# Designing a minibinder against a pentapeptide repeat protein

The target is a pentapeptide repeat-containing protein from Corynebacterium mastitidis.

Target sequence: MPLNFCGKNVSILESYSGEDFSHQNLDMLSAYGLTIENVSFKGSSLRHAGFTLSTLINVDFTDADLRDAWLDDTELDGCIFTNADLRGAKLEMSNITPEQLRSARTDETTRLHC

Starting binder sequence: DKAEIRREMERLIGIAKDTTEDLLEALRDNERATHAIRDSYQWFQAAVAQIKSEDDVGLFMRAYNRLMRVLVKVAKRYLQ

Predicted structure:
């Protein structure tokens, strides 16, 4: 479980596998440079969360609120973004696919290019 | 020796601060880098503030190593 320190959701672990963090308020989660695989964030709030430089494999963001999240320089293999809100999300230098993007809510504020 | 452990923790706190400041200056024009560095350092400071005893040195080292790992990754990615 991420820990909340002084109003920030933080991870002490270097990796997560198989965890269920669905339907949680994880706004401002600090998860930089982690390996996260087979994890669910389904229906969770992840506004302003930081995933920069993380490797995310088979992570379920279905219905997640990722507005203004930092997903730059990430690997997103097998991640599900169905109905996720990516407005304002930073995805530069990520490997997000057109299929993943089509399933999510985006607009002109979604940052997709280096 | 608790006094020696406390002295070592204080030394590492100083290294964390100095390394963070140096890297922030070197990367001051990189929004992605500086955001990751500042957020991770703030978390480190909060974690250290909750460590009340030299008996918690294991927790301190985990927090320190996490910060330094982020700083190294940021440096490798964004310096040059």
């Amino acid at each position: 479980m991420p820990l909340n320190f002084c109003g920030k959701n933080v991870s002490i672990l270097e990796s997560y596998s198989g965890e269920d963090f669905s339907h949680q308020n994880l706004d401002m989660l600090s998860a930089y440079g982690l390996t996260i695989e087979n994890v669910s964030f389904k229906g969770s709030s992840l506004r302003h969360a930081g995933f920069t430089l993380s490797t995310l494999i088979n992570v379920d963001f279905t219905d997640a609120d990722l507005r203004d999240a930092w997903l730059d320089d990430t690997e997103l293999d097998g991640c599900i973004f169905t109905n996720a809100d990516l407005r304002g999300a930073k995805l530069e230098m990520s490997n997000i696919t057109p299929e993943q993007l089509r399933s999510a809510r985006t607009d002109e504020t979604t940052r997709l290019h280096c | 020796d608790k006094a020696e452990i406390r002295r070592e923790m204080e030394r590492l706190i100083g290294i964390a601060k100095d390394t963070t400041e140096d890297l922030l200056e070197a990367l001051r024009d990189n929004e992605r880098a500086t955001h990751a560095i500042r957020d991770s350092y703030q978390w480190f400071q909060a974690a250290v503030a909750q460590i009340k005893s030299e008996d918690d040195v294991g927790l301190f080292m985990r927090a320190y190593n996490r910060l330094m790992r982020v700083l190294v990754k940021v440096a490798k990615r964004y310096l040059q």

All structures and binding outcomes here are computed predictions, and none has been measured.

## 1. Positions 39 and 62

Swapping binder Asp39 to Gln and Arg62 to Ala is predicted to be helpful. On helix 2, Gln39 still rests on target Tyr32 but gives up the aspartate's hydrogen bond to target Ser30. On helix 3, Ala62 loses the arginine's contact with target Ile12. These losses don't explain the gain, and neither swap can take sole credit. This becomes the working design.

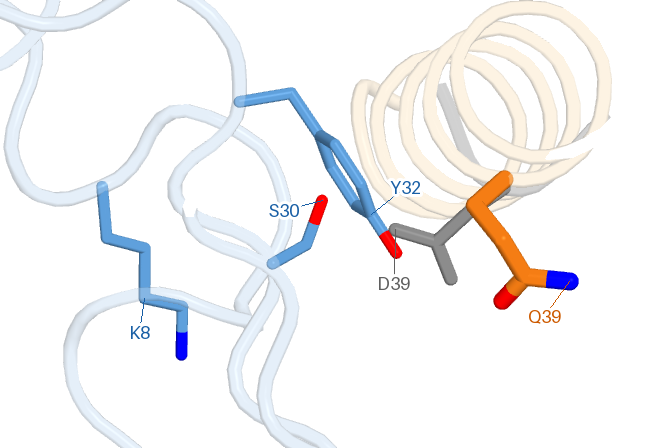
Asp39 to Gln near target Ser30 and Tyr32, with the old side chain gray, the new one orange and target residues blue. The close-ups each come from a single predicted structure, whose polar contacts are dashed; the text follows the consensus of the predictions, so the two can differ.

## 2. Positions 32 and 63

With Arg32 to Gln and Ala63 to Met, the design is expected to be a far weaker binder. No reliable complex emerges, and both swaps are dropped. Binder Arg32, on helix 2, forms salt bridges with target Asp72 and Asp73, which neutral glutamine cannot replace. That is a plausible cause, though added bulk at 63, previously without a steady contact, may contribute.

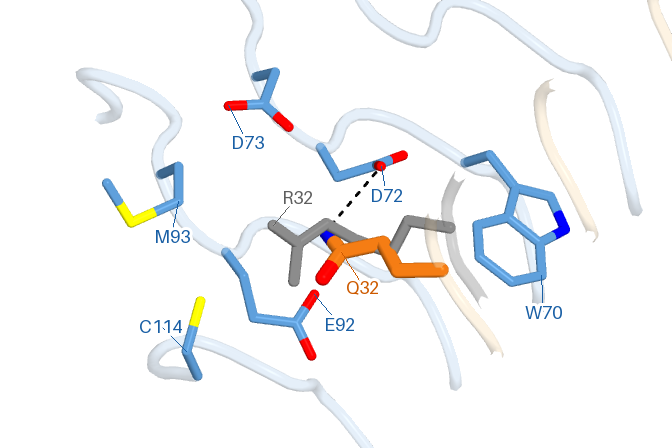
Arg32 to Gln beside target Trp70, Asp72, Asp73 and Glu92.

## 3. Positions 50 and 66

Gln50 to Phe plus Arg66 to Ala is far inferior by the score, so the working design stands. Binder Gln50 has no lasting target contact, whereas Arg66, on helix 3, lies against target Ile12 and hydrogen-bonds to the backbone of target Ser30. Alanine lacks both the reach and the side-chain donors, which may be why the binder's placement becomes uncertain.

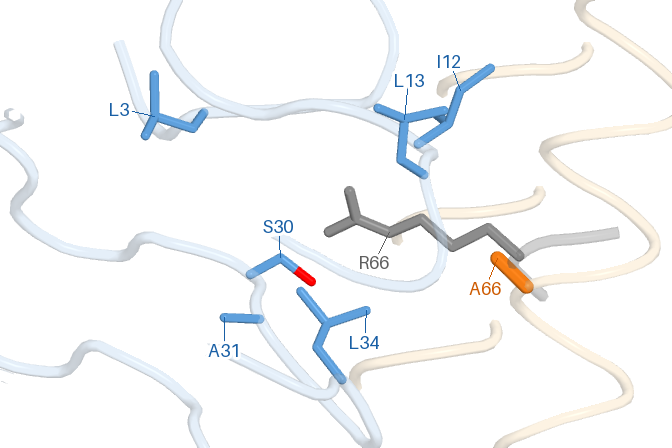
Arg66 to Ala among target Ile12, Leu13, Ser30 and Leu34.

## 4. Positions 35 and 73

Changing His35 to Ala and Lys73 to Arg is predicted to be very harmful. The design finds no convincing fit and is set aside. Binder His35 packs against and hydrogen-bonds to target Tyr32 and Trp70, while Lys73 bonds to the backbone of target Gly33. Removing the imidazole ring looks costly, but the broader tip of arginine could also fit poorly.

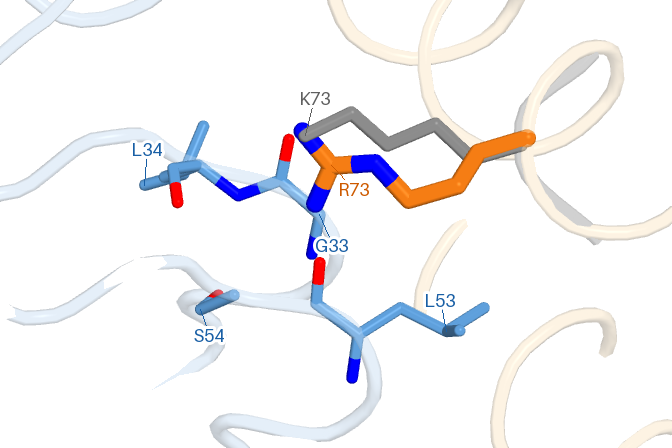
Lys73 to Arg, overlaid on the earlier pose, near target Gly33 and Leu53.

## 5. Positions 59 and 74

Leu59 to Phe and Val74 to Ala, both on helix 3, give what is expected to be a stronger binder. Leu59 has no steady partner, but the phenyl ring reaches target Lys8 and Ile12, plausibly burying more nonpolar surface. Position 74 only grazes target Leu53 either way. Binder Arg69 also gains a hydrogen bond to target Thr35, so the benefit may be distributed. Both swaps are kept.

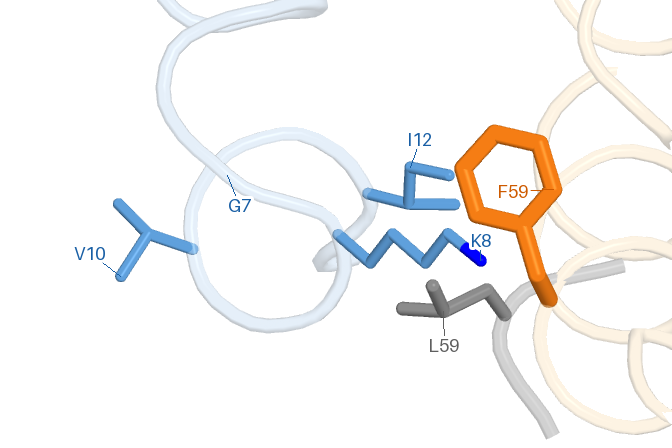
Leu59 to Phe beside target Lys8, Val10 and Ile12.

## 6. Positions 40 and 74

The design with Ser40 to Ala and Ala74 to Gly is far inferior by the score and is discarded. It has no dependable docked structure. Binder Ser40 only brushes target Tyr32, as Ala74 does target Leu53, so contacts explain little. Glycine's flexibility might destabilize helix 3.

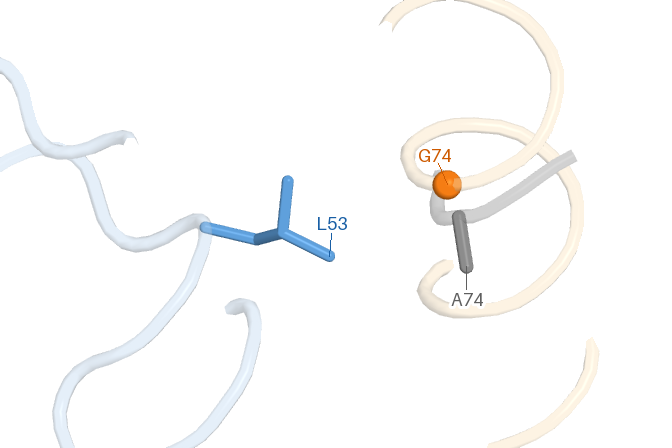
Ala74 to Gly next to target Leu53.

## 7. Positions 46 and 63

Ala46 to Met with Ala63 to Leu is predicted to be harmful. Binder position 46 trades a glancing contact with target Phe5 for one with target Lys8, and position 63 still just skims target Ile12. The larger side chains apparently add hydrophobic bulk without useful packing, and the working design keeps both alanines.

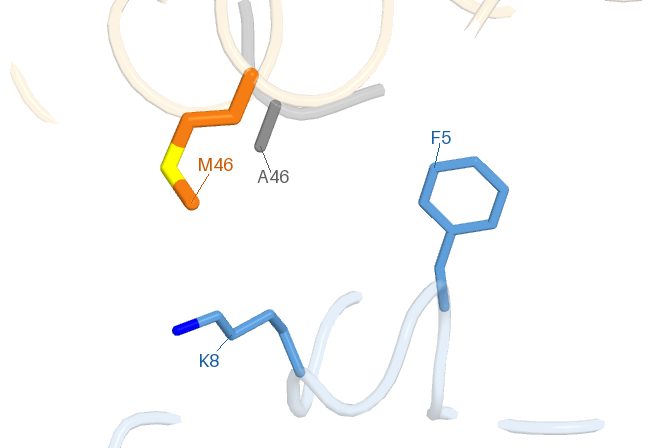
Ala46 to Met near target Phe5 and Lys8.

## 8. Positions 69 and 73

After Arg69 to Gly and Lys73 to Gln, a much weaker binder is expected. Binder Arg69 touches target Glu14 and hydrogen-bonds to target Thr35 and the Gly33 backbone, while Lys73 now bonds to the backbone of target Leu53. Removing two long, positive side chains and putting glycine in a helix could each account for the lack of a well-defined complex. Neither swap stays.

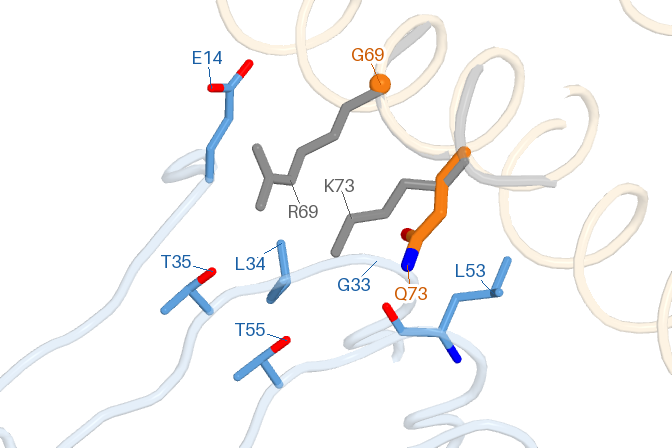
Arg69 to Gly and Lys73 to Gln, overlaid on the earlier pose, with target Glu14, Gly33, Thr35 and Leu53.

## 9. Positions 39 and 62

Reverting Gln39 to Asp while swapping Ala62 to Leu is predicted to be very harmful. Asp39 recovers its hydrogen bond to target Ser30. However, binder Ala62 has by now settled against target Ile12, and both Leu62 and Phe59 lack contact with that residue in the new model. Disturbed packing, or the cost of partly burying a charge, may outweigh the extra bond. The pair is rejected.

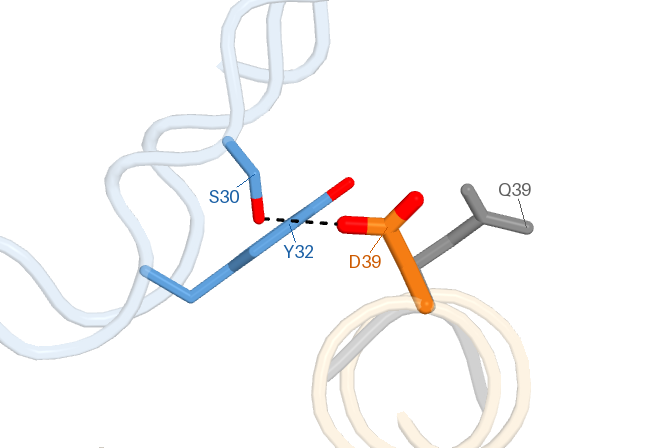
Gln39 to Asp beside target Ser30 and Tyr32.

## 10. Positions 66 and 69

Arg66 to Gly with Arg69 to Lys is far inferior by the score. Binder Gly66 loses the bond to the target's Ser30 backbone and the packing on its Leu34. Lys69 still meets target Glu14 but lacks the arginine's bonds to target Gly33 and Thr35. Arginine's several hydrogen-bond donors may matter at either site, and both arginines remain.

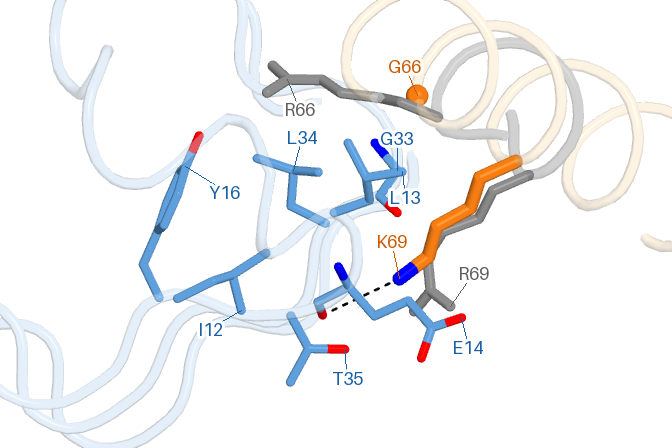
Arg66 to Gly and Arg69 to Lys with target Glu14, Gly33, Leu34 and Thr35.

## 11. Positions 46 and 66

A design carrying Ala46 to Gly and Arg66 to Leu is expected to be a far weaker binder. It cannot be placed with confidence and is not kept. Leucine is hydrophobic but cannot reproduce the arginine's bond to the target's Ser30 backbone. Binder Ala46 hardly reaches target Phe5, though glycine there could loosen helix 2.

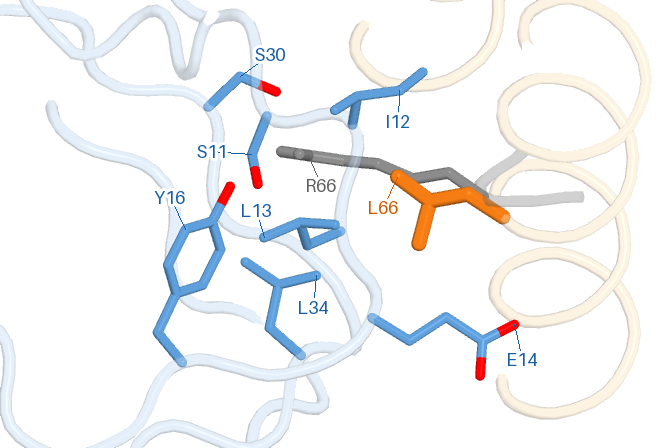
Arg66 to Leu among target Ile12, Tyr16, Ser30 and Leu34.

## 12. Positions 43 and 56

Trp43 to Phe plus Asp56 to Glu is superior by the score. On helix 2, the smaller ring keeps target Ile12 and exchanges target Asn4 and Phe5 for Leu3 and Ser30. In the binder's loop, Glu56 loses the aspartate's salt bridge to target Lys8. A better-seated ring is a reasonable guess, though the swaps aren't tested separately. Both join the working design.

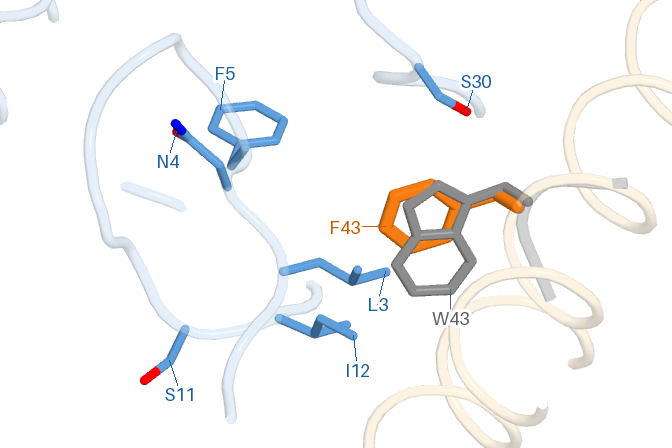
Trp43 to Phe near target Leu3, Phe5, Ile12 and Ser30.

## 13. Positions 39 and 62

Pairing Gln39 to Asp with Ala62 to Glu is predicted to be very harmful. No trustworthy complex results, and the working design is unchanged. Binder Gln39 and Ala62 sit against target Tyr32 and Ile12, respectively, and neither surface offers an acid a countercharge. Asp39 again accompanies a large loss, but again alongside a swap at 62.

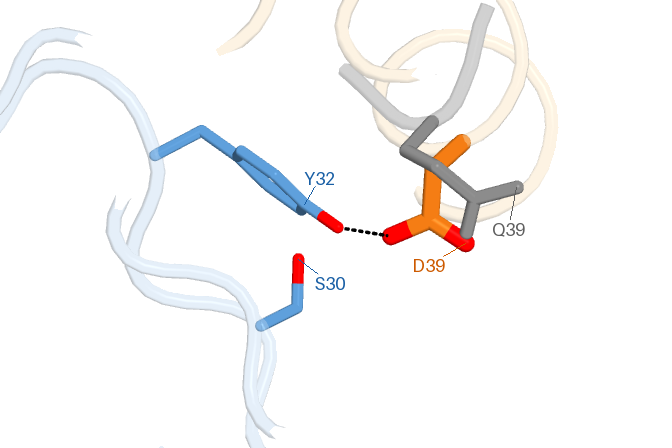
Gln39 to Asp with target Ser30 and Tyr32.

## 14. Positions 59 and 66

Phe59 to Tyr and Arg66 to Met leave the design far inferior by the score. Binder Tyr59 loses the packing on target Leu3 and Ile12, perhaps because its hydroxyl suits that nonpolar patch poorly. Met66 makes only faint contacts and cannot bond to the target's Ser30 backbone as arginine does. Both swaps are dropped.

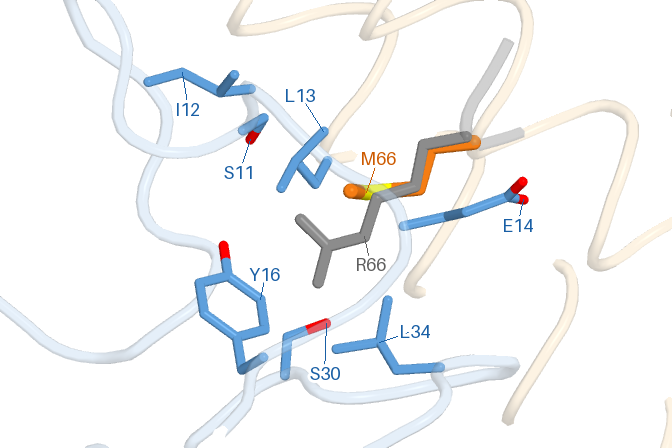
Arg66 to Met among target Ile12, Leu13, Ser30 and Leu34.

## 15. Positions 42 and 70

With Gln42 to Ala and Val70 to Phe, the design is expected to be a stronger binder. On helix 3, Val70 reaches only target Tyr32, whereas Phe70 spreads over target Tyr32, Gly33 and Leu53. Binder position 42 has no steady contact either way. The wider packing may be what offsets hydrogen bonds lost by binder His35 and Arg69, although Ala42 could also help by favoring a helix. Both are carried forward.

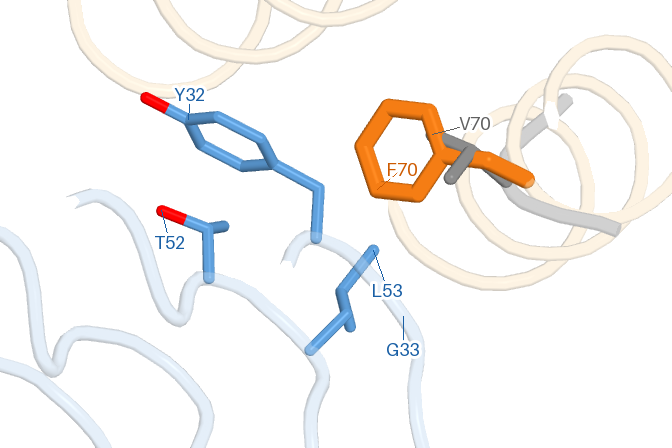
Val70 to Phe beside target Tyr32, Gly33, Thr52 and Leu53.

## 16. Positions 32 and 73

Swapping Arg32 to Lys and Lys73 to Leu is predicted to be harmful. Binder Lys32 moves its salt bridge from target Asp72 to Glu92 and sits near target Arg111, a possible source of repulsion. Leu73 touches target Gly33 but cannot hydrogen-bond to its backbone, and binder Arg69 loses its salt bridge to target Glu14. The working design stays as it is.

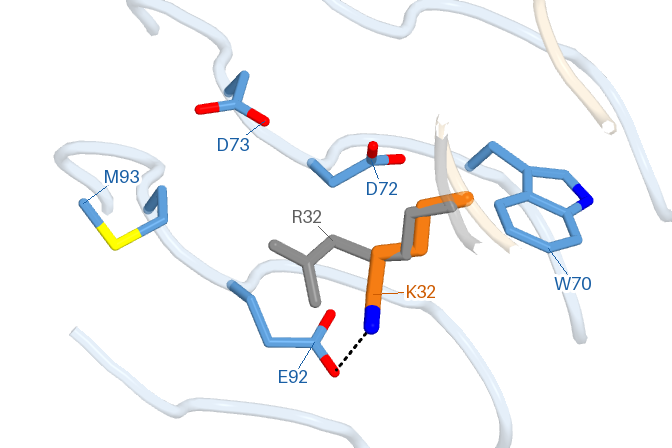
Arg32 to Lys near target Trp70, Asp72 and Glu92.

## 17. Positions 36 and 51

Ala36 to Val with Ile51 to Gln is far inferior by the score and is not adopted. Binder position 36 still contacts target Tyr32 and Thr52, but nearby Arg32 loses its packing on target Trp70 and Asp72, so branched valine may be nudging helix 2. Loop position 51 has no steady target contact, though a polar residue there could affect the binder's fold.

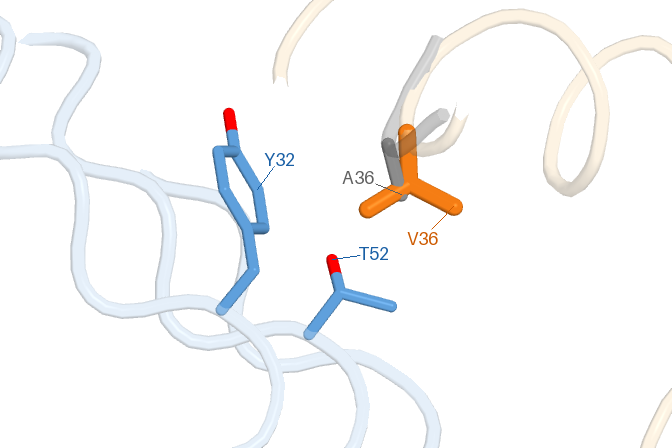
Ala36 to Val against target Tyr32 and Thr52.

## The resulting binder and what the predictions favor

Design 15 is the best overall, with a confidently modelled interface, and is expected to be a far stronger binder than the start. It carries Asp39 to Gln, Gln42 to Ala, Trp43 to Phe, Asp56 to Glu, Leu59 to Phe, Arg62 to Ala, Val70 to Phe and Val74 to Ala.

Final sequence: DKAEIRREMERLIGIAKDTTEDLLEALRDNERATHAIRQSYAFFQAAVAQIKSEDEVGFFMAAYNRLMRFLVKAAKRYLQ

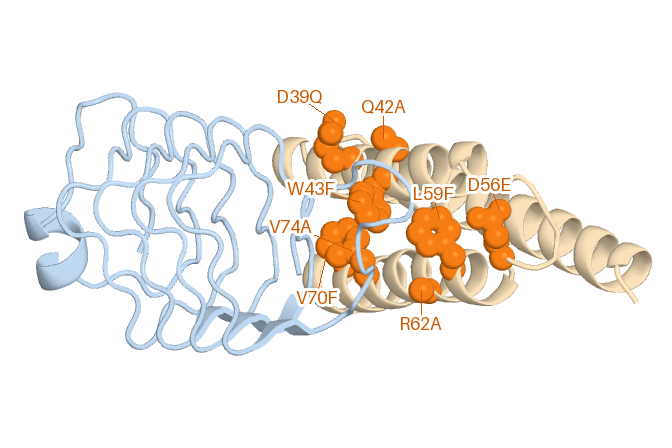
The whole final complex, with the target pale blue, the binder pale orange and side chains that differ from the start as orange spheres.

Because every design pairs two swaps, preferences at single positions are inferences. The predictions favor phenylalanine at binder positions 43 and 59, around target Ile12, and at 70, across target Tyr32, Gly33 and Leu53. They also favor small alanines at binder positions 36 and 62, and neutral Gln39 against target Tyr32.

Around that packing, they favor long, positive side chains. Binder Arg66 bonds to target Tyr16 and the Leu13 and Ser30 backbone, and every design replacing it fares far worse. Binder Arg32 and Arg69 pair with target Asp72 and Glu14, while Lys73 reaches the target's Gly33 backbone. Binder His35 adds a hydrogen bond to target Trp70, and the untested Arg77 and Tyr78 engage target Leu53 and Asp73.

The predictions argue against acids at binder positions 39 and 62, glycine in the helices, extra bulk at 36, 46, 62 or 63, and treating lysine and arginine as interchangeable. They favor broader aromatic packing with the binder's positive side chains at 32, 66, 69 and 73 left in place.